Side-chain edits to a minibinder against an archaeal DUF3194 protein

The target was the DUF3194 domain-containing protein from a Thermoprotei archaeon.

Target sequence: MGARRLARVSGLPREKLVELSSWLAEKIEELVERRWGGRVELVEVRVDISDEWPHVVEAEVNVRLKHPRRGAGDELDRILEEAFKEFMRKASEEGLRPVG

Starting binder sequence: RRRRRRHFYFRLRRRAAAGRIRVAEAEIFRLGGAIVFAYRLIEEDEDGNEIYRIKRSFVLVPADADDEEEEEAAEERLEELLEEFLEYVRRQ

Computed backbone of the complex, before any changes:
Amino acid sequence: MGARRLARVSGLPREKLVELSSWLAEKIEELVERRWGGRVELVEVRVDISDEWPHVVEAEVNVRLKHPRRGAGDELDRILEEAFKEFMRKASEEGLRPVG
Amino acid sequence: RRRRRRHFYFRLRRRAAAGRIRVAEAEIFRLGGAIVFAYRLIEEDEDGNEIYRIKRSFVLVPADADDEEEEEAAEERLEELLEEFLEYVRRQ
């Protein structure tokens, strides 16, 4: 019988984690749609925040463009950067900060 | 204490008619005070459309956490994600 791993007590409750991840996913979708509009054929966003401490945030974005565009990747990077800056402010309201 | 940024660039050579990946890039860097793992894949689907797959990962801790200990743990977790990404690309 091995030792059982215990979650850290200082983590956020699951309901709050879902709220934050949903907000980030919706924000990313909003920014992509606003910047690209009808030029995208598909936007898929997945945001996961681990239940266990420390909370690992993972955001993955898949975008299919109707036509190739120069600089599309760089522009998408800037959209993600904008969304993450705002997300980090929201996380700080919950008493969290990113490591770094 | 110094922070080190790792920057890994590799470019997959275009494969024969079945090849989809045009660009694969990954790095660990700092963004707005966070240590971030990031990757970018640019692929081409069967119809010739470009697909951009971009991921960002970082770690959250309580505001009063010990910076040194938590930074080391976070860097280890993010480096594990980088290694997983590199293995995935190698198998493509």
């Amino acid at each position: 019988m091995g030792a059982r791993r215990l979650a850290r007590v200082s983590g956020l409750p699951r309901e709050k984690l879902v709220e934050l991840s949903s907000w980030l996913a919706e924000k990313i979708e909003e920014l992509v749609e606003r910047r690209w509009g009808g030029r995208v054929e598909l936007v898929e966003v997945r945001v996961d925040i681990s239940d266990e401490w420390p909370h690992v945030v993972e955001a993955e974005v898949n975008v299919r463009l109707k036509h190739p565009r120069r600089g599309a990747g760089d522009e998408l990077d800037r959209i993600l950067e904008e969304a993450f800056k705002e997300f980090m402010r929201k996380a700080s309201e919950e008493g969290l900060r990113p490591v770094g | 204490r110094r922070r080190r940024r790792r920057h890994f660039y590799f470019r997959l050579r275009r494969r024969a008619a079945a090849g989809r990946i045009r660009v694969a890039e990954a790095e660990i860097f700092r963004l707005g005070g966070a240590i971030v793992f990031a990757y970018r894949l640019i692929e081409e689907d069967e119809d010739g459309n470009e697909i951009y797959r971009i991921k960002r990962s970082f770690v959250l801790v309580p505001a009063d956490a010990d910076d040194e200990e938590e930074e080391e743990a976070a860097e280890e977790r993010l480096e594990e994600l980088l290694e997983e990404f590199l293995e995935y690309v190698r198998r493509q």

All structures and changes in binding were computed predictions, and none was measured in the laboratory.

In the first trial, with alanine in place of Arg3 and aspartate in place of Ile51, the binder was predicted to hold the target about as before. Binder position 3, in a loop, had no steady contact either way. On the binder's fourth strand, Asp51 turned a marginal contact into a salt bridge with target Arg64, but nearby binder Arg53 lost its hydrogen bond to target Asn62. The starting design remained the reference.

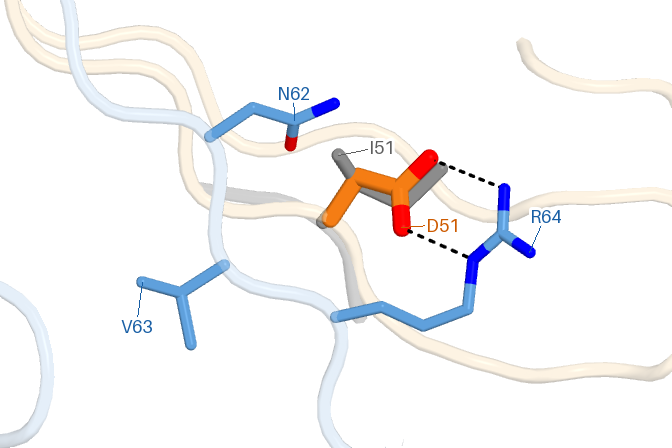
Aspartate in place of Ile51 near target Asn62, Val63 and Arg64, with the old side chain gray, the new one orange and target residues blue. These views use one predicted model apiece and draw its polar contacts as dashes; a bond that most other predictions lack is treated as absent in the text.

Glutamine in place of Glu70 and proline in place of Ala74 were expected to weaken the complex. Both sat in the binder's helix, where Pro74 still lay against target Val99 but binder positions 70 and 71 lost touch with it. Proline cannot donate a backbone hydrogen bond and may have distorted the helix. Neither edit was kept.

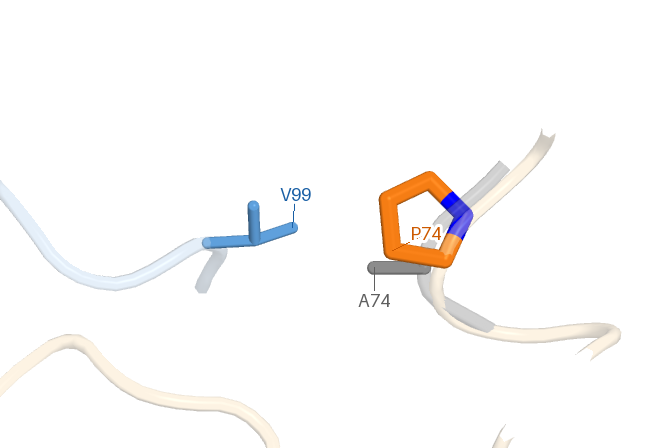
Proline in place of Ala74, beside target Val99.

Valine in place of Ala65 and leucine in place of Asp67 gave a looser predicted binder than the reference. This binder loop had held target Arg97 through the backbone of Ala65 and the charge of Asp67. Both interactions disappeared, as did a hydrogen bond from binder Ala63, suggesting that the more hydrophobic loop suited the arginine poorly. The pair was discarded.

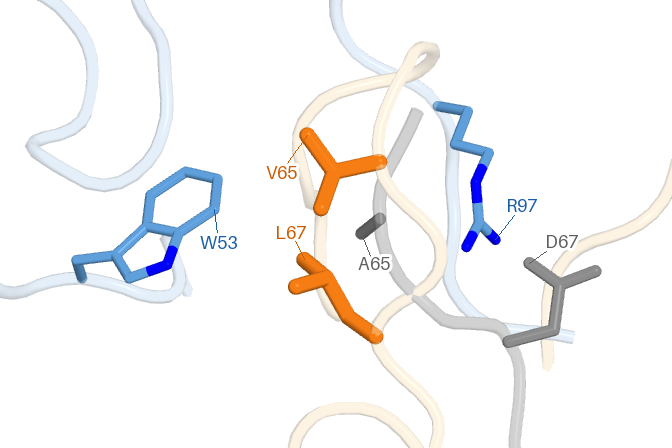
Valine in place of Ala65 and leucine in place of Asp67, near target Trp53 and Arg97.

With lysine in place of Arg53 and phenylalanine in place of Arg77, modelled binding stayed about the same. Binder Lys53 still rested on target Asn62 but lacked the arginine's hydrogen bond to it and salt bridge to target Glu60. Phe77, on the binder's helix, settled against target Val56, perhaps offsetting those losses. The reference was unchanged.

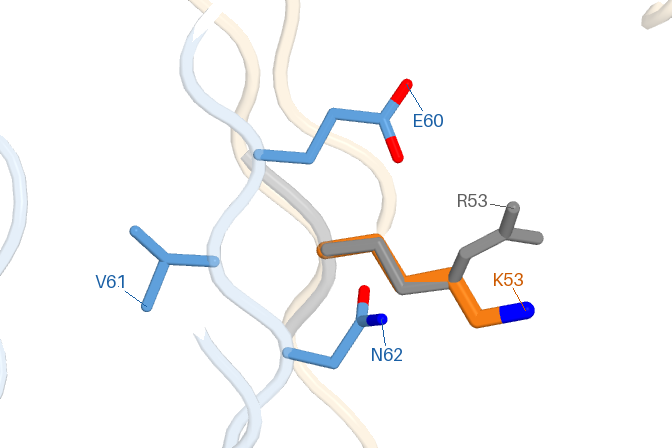
Lysine in place of Arg53, opposite target Glu60, Val61 and Asn62.

Phenylalanine in place of Tyr52 and proline in place of Arg56 were expected to weaken the complex greatly. Binder Phe52 preserved the tyrosine's contacts with target Val63, Leu65, Ala72 and Gly73. Binder Pro56 retained a backbone bond to target Ala59 but lost target Asp77 and Leu80, and neighboring binder Lys55 let go of target Glu58. Proline, which fits poorly within a paired strand, was the likelier cause. Both edits were dropped.

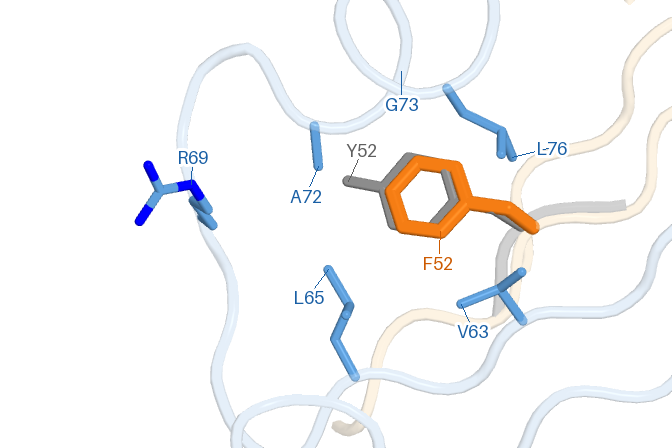
Phenylalanine in place of Tyr52, among target Val63, Leu65, Ala72, Gly73 and Leu76.

Tryptophan in place of Arg40 and proline in place of Arg53 produced a far looser predicted binder. The model could not place it reliably, so its new contacts were unknown. Arg40, on the binder's third strand, had formed salt bridges with target Asp74 and Asp77, which tryptophan cannot do, and proline may again have disturbed the fourth strand. The reference stood.

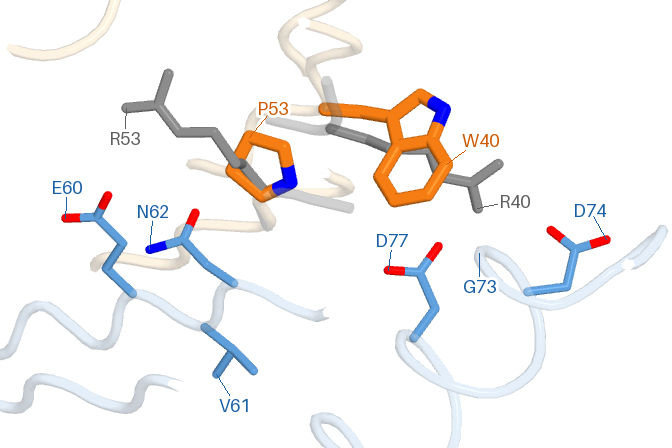
Tryptophan in place of Arg40 and proline in place of Arg53, with target Glu60, Asn62, Asp74 and Asp77.

With glutamine in place of Arg30, leucine in place of Ile54 and alanine in place of Ser57, the binder was predicted to bind much more tightly. The edited positions kept their target partners: Gln30 grazed Gly100, Leu54 paired with Val61 and lay against Leu76 and Leu80, and Ala57 touched Glu58. Elsewhere, binder Gly33 gained a backbone bond to target Gly100, binder Leu31 reached target Phe84, and binder Arg6 formed a salt bridge with target Glu81. The binder may have seated better overall, but no single edit could be credited. This design became the reference.

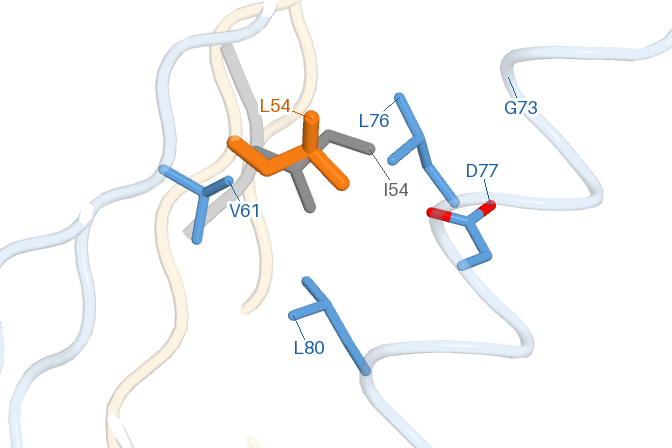
Leucine in place of Ile54, near target Val61, Leu76 and Leu80.

Tyrosine in place of Ala34, methionine in place of Val59 and tryptophan in place of Pro62 were expected to destabilize the complex severely, and no dependable arrangement emerged. The original binder residues had rested on target Pro98, Val99 and Trp53, respectively. Every replacement was larger, so crowding was a plausible explanation. None was retained.

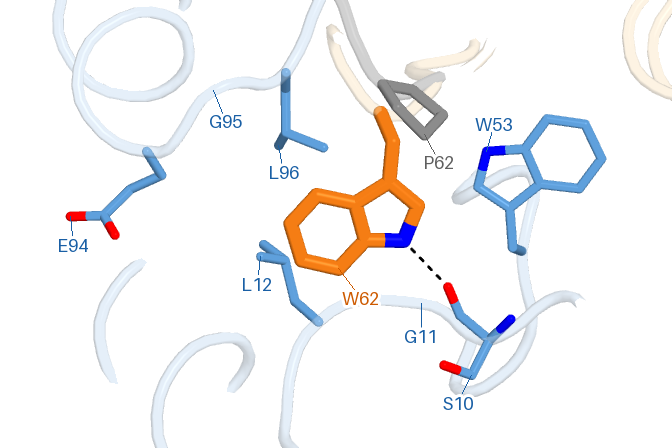
Tryptophan in place of Pro62, near target Gly11, Trp53, Gly95 and Leu96.

Tyrosine in place of Arg56 and valine in place of Pro62 yielded a binder about as tight as the reference in the prediction. Binder Tyr56 gave up the salt bridge to target Asp77 but still covered target Leu80 and Phe84, suggesting that the charge was dispensable there. Binder Val62 touched target Gly11 instead of Trp53. The reference stayed.

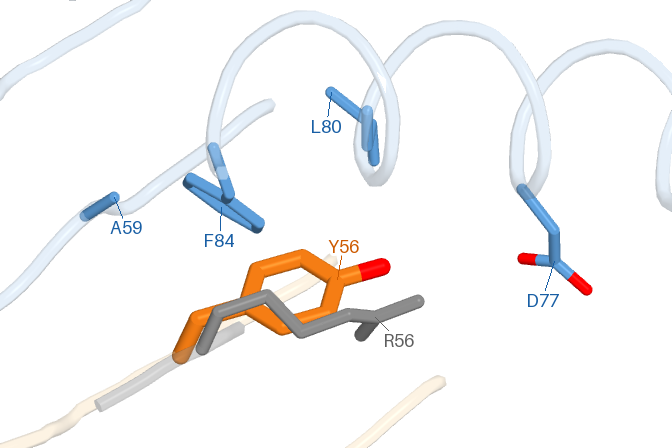
Tyrosine in place of Arg56, with target Ala59, Asp77, Leu80 and Phe84.

With isoleucine in place of both Leu54 and Leu78, predicted binding was essentially as before. Binder Ile54 met the same target residues as leucine, and Ile78 on the helix made firmer contact with target Val99. Since this restored the original residue at position 54, leucine alone probably did not explain the earlier gain. The edits were not adopted.

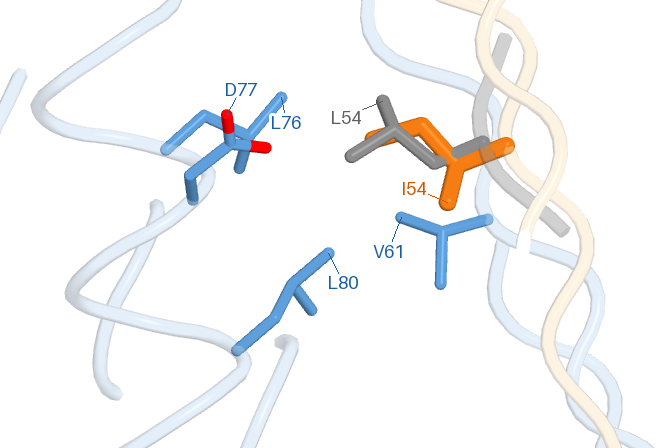
Isoleucine in place of Leu54, near target Val61, Leu76 and Leu80.

Lysine in place of Arg56, tyrosine in place of Phe58 and lysine in place of Leu81 were expected to weaken the complex sharply. Binder Lys56 reproduced the arginine's contacts. Binder Tyr58 kept its backbone pairing but no longer packed against target Val57, Phe87 or Met88, perhaps because its hydroxyl was ill suited to that hydrophobic pocket. Binder Lys81 traded packing on target Val56 for a salt bridge with target Glu58. Either loss could have mattered, and all three edits were dropped.

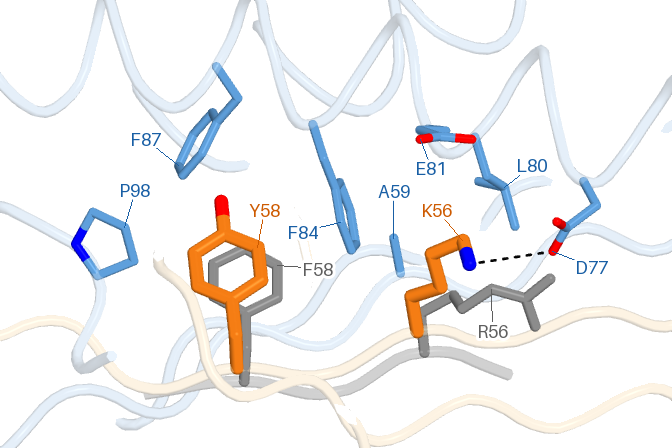
Lysine in place of Arg56 and tyrosine in place of Phe58, near target Asp77, Leu80, Phe84 and Phe87.

Lysine in place of Ala63 and glutamate in place of Ala73 gave a tighter predicted binder than the reference. In the binder's loop, Lys63 kept the backbone bond to target Gly95, added hydrogen bonds to target Ser92 and lay along target Leu96 and Arg97. On the helix, Glu73 formed a salt bridge with target Arg8 and packed against target Trp53 and Pro54, where alanine had scarcely reached. Both longer side chains seemed to extend the interface, and this design became the reference.

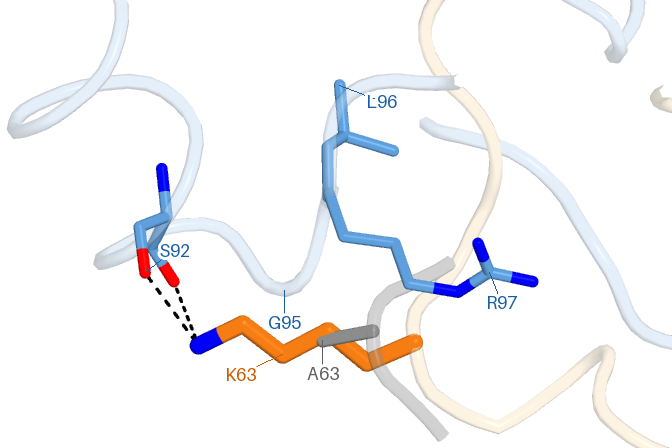
Lysine in place of Ala63, with target Ser92, Gly95, Leu96 and Arg97.

With arginine in place of Gly48, threonine in place of Glu73 and phenylalanine in place of Arg77, the binder was predicted to bind more loosely. Binder Arg48 found no steady partner, while binder Phe77 covered target Pro54 and Val56 as arginine had. The short binder Thr73 lost the glutamate's contacts with target Arg8, Trp53 and Pro54, which probably contributed, though binder Leu31 also slipped off the target's helix. The reference was retained.

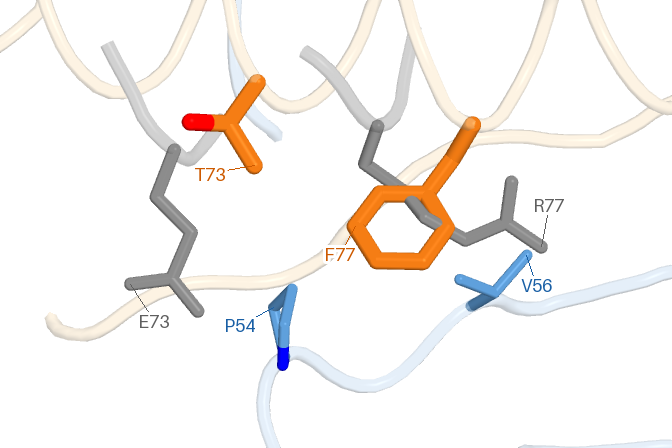
Threonine in place of Glu73 and phenylalanine in place of Arg77 near target Pro54 and Val56, with the old binder laid onto the new pose.

Methionine in place of Arg56 and phenylalanine in place of Leu78 were expected to weaken the complex. Binder Phe78 still touched target Val99, but binder Met56 lost target Asp77 and Leu80. Tyrosine had been tolerated without the salt bridge, so the lost packing on Leu80, or the added bulk at binder position 78, was a more plausible cause. Neither edit was kept.

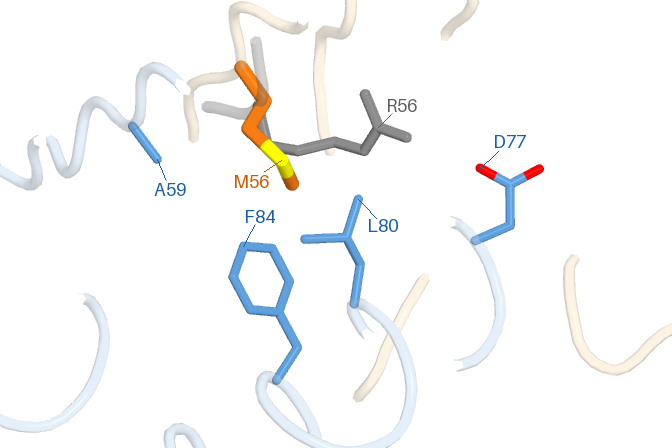
Methionine in place of Arg56, with target Ala59, Asp77, Leu80 and Phe84.

Asparagine in place of Arg20 and threonine in place of Ile42 left the binder about as tight as the reference in the model. These binder positions, in a loop and the third strand, had no lasting target contact before or after, which probably explained their indifference. The reference did not change.

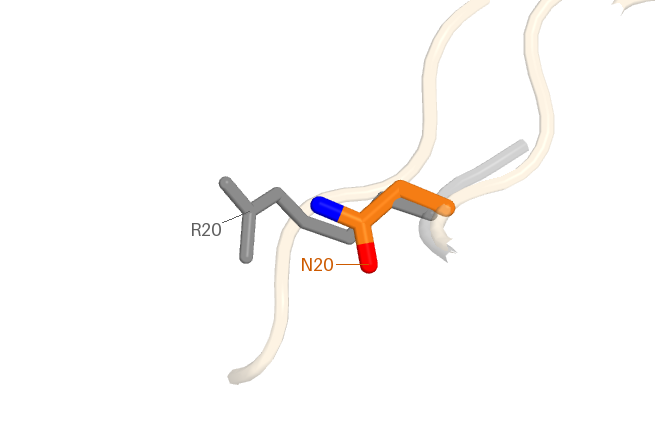
Asparagine in place of Arg20, with no target residue close enough to be drawn.

With leucine in place of Glu27, isoleucine in place of Val61 and aspartate in place of Glu70, binding was predicted to remain much the same. Binder position 27 stayed clear of the target, and binder Ile61 matched valine's contacts with target Trp53, Pro54, Arg97 and Val99. The shorter binder Asp70 lost the salt bridge to target Arg5, while binder Lys55 gained one to target Glu58. The edits were not carried forward.

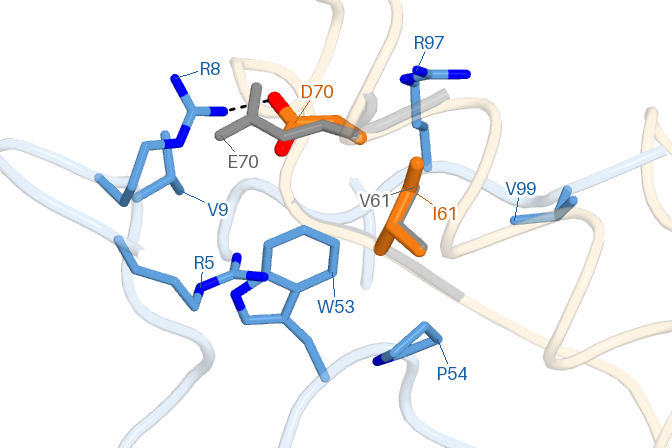
Isoleucine in place of Val61 and aspartate in place of Glu70, near target Arg5, Trp53, Pro54, Arg97 and Val99.

Tryptophan in place of Asp45, isoleucine in place of Leu60 and tryptophan in place of Arg77 were expected to weaken the complex. Binder Trp45 only brushed target Arg64, as aspartate had. Binder Ile60 exchanged packing on target Phe87, Leu96 and Pro98 for His55 and Arg97, and binder Trp77 kept target Val56 but lost Pro54. The cost could not be assigned to one edit, and the reference stood.

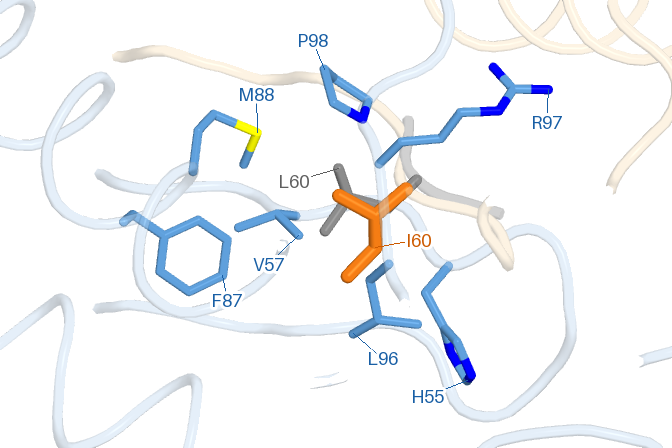
Isoleucine in place of Leu60, among target His55, Val57, Phe87, Leu96 and Pro98.

Tryptophan in place of Leu54, threonine in place of Leu60 and glutamate in place of Asp64 gave a predicted binder comparable to the reference. Binder Trp54 kept target Leu76 and Leu80, reached target Gly73 and formed a hydrogen bond with target Asp77. Binder Thr60 lost leucine's hydrophobic contacts but bonded to the backbone of target Arg97, while binder Glu64 lost a hydrogen bond to target Arg5. Gains may have balanced losses, and leucine at position 60 was evidently not indispensable in this combination. The edits were not adopted.

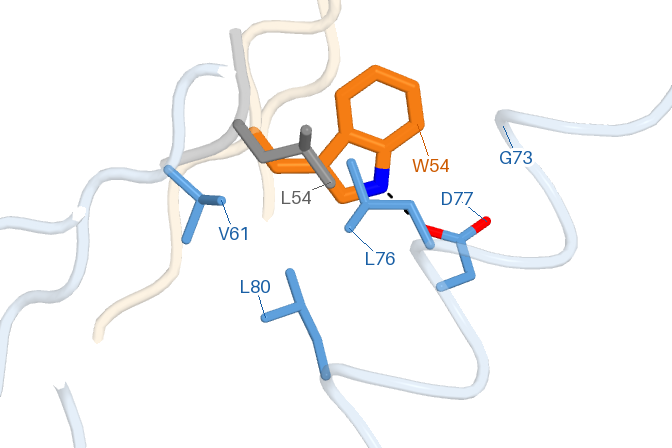
Tryptophan in place of Leu54, with target Gly73, Leu76, Asp77 and Leu80.

The best design overall carried Gln30, Leu54, Ala57, Lys63 and Glu73. It had a confidently modelled interface and was predicted to bind far more tightly than the starting design.

Final binder sequence: RRRRRRHFYFRLRRRAAAGRIRVAEAEIFQLGGAIVFAYRLIEEDEDGNEIYRLKRAFVLVPKDADDEEEEEEAEERLEELLEEFLEYVRRQ

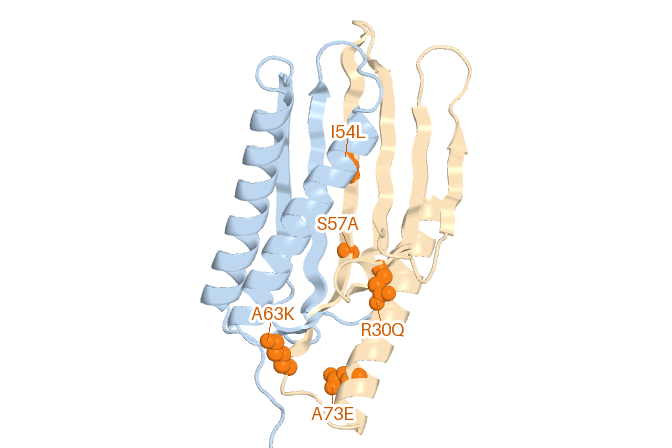
The final complex, with the target pale blue, the binder pale orange and side chains that differ from the start shown as orange spheres.

The predictions favored a binder whose fourth strand paired with the target backbone from His55 to Leu65, presenting hydrophobic side chains at positions 52, 54, 58 and 60. Binder position 52 was best supported as an aromatic residue, and 54 accepted leucine, isoleucine or tryptophan against target Leu76 and Leu80. Position 56 suited arginine or tyrosine spanning target Leu80 and Phe84, and 58 suited phenylalanine in the pocket of target Val57, Phe84, Phe87 and Met88. Leucine at 60 filled the adjoining site, although threonine was tolerated alongside other edits, and valine or isoleucine at 61 lay against target Trp53 and Val99.

Around this core, the favored designs kept binder Arg40 near target Asp74 and Asp77, Lys63 beside target Ser92, and acidic residues, including Asp67 and Glu73, facing the target's arginines. The predictions argued against proline within the pairing strand or helix, combined bulk at binder positions 34, 59 and 62, hydrophobic replacements at 65 and 67, and added polarity at 58 and 81. Because edits came in groups, these preferences remained inferences from combinations.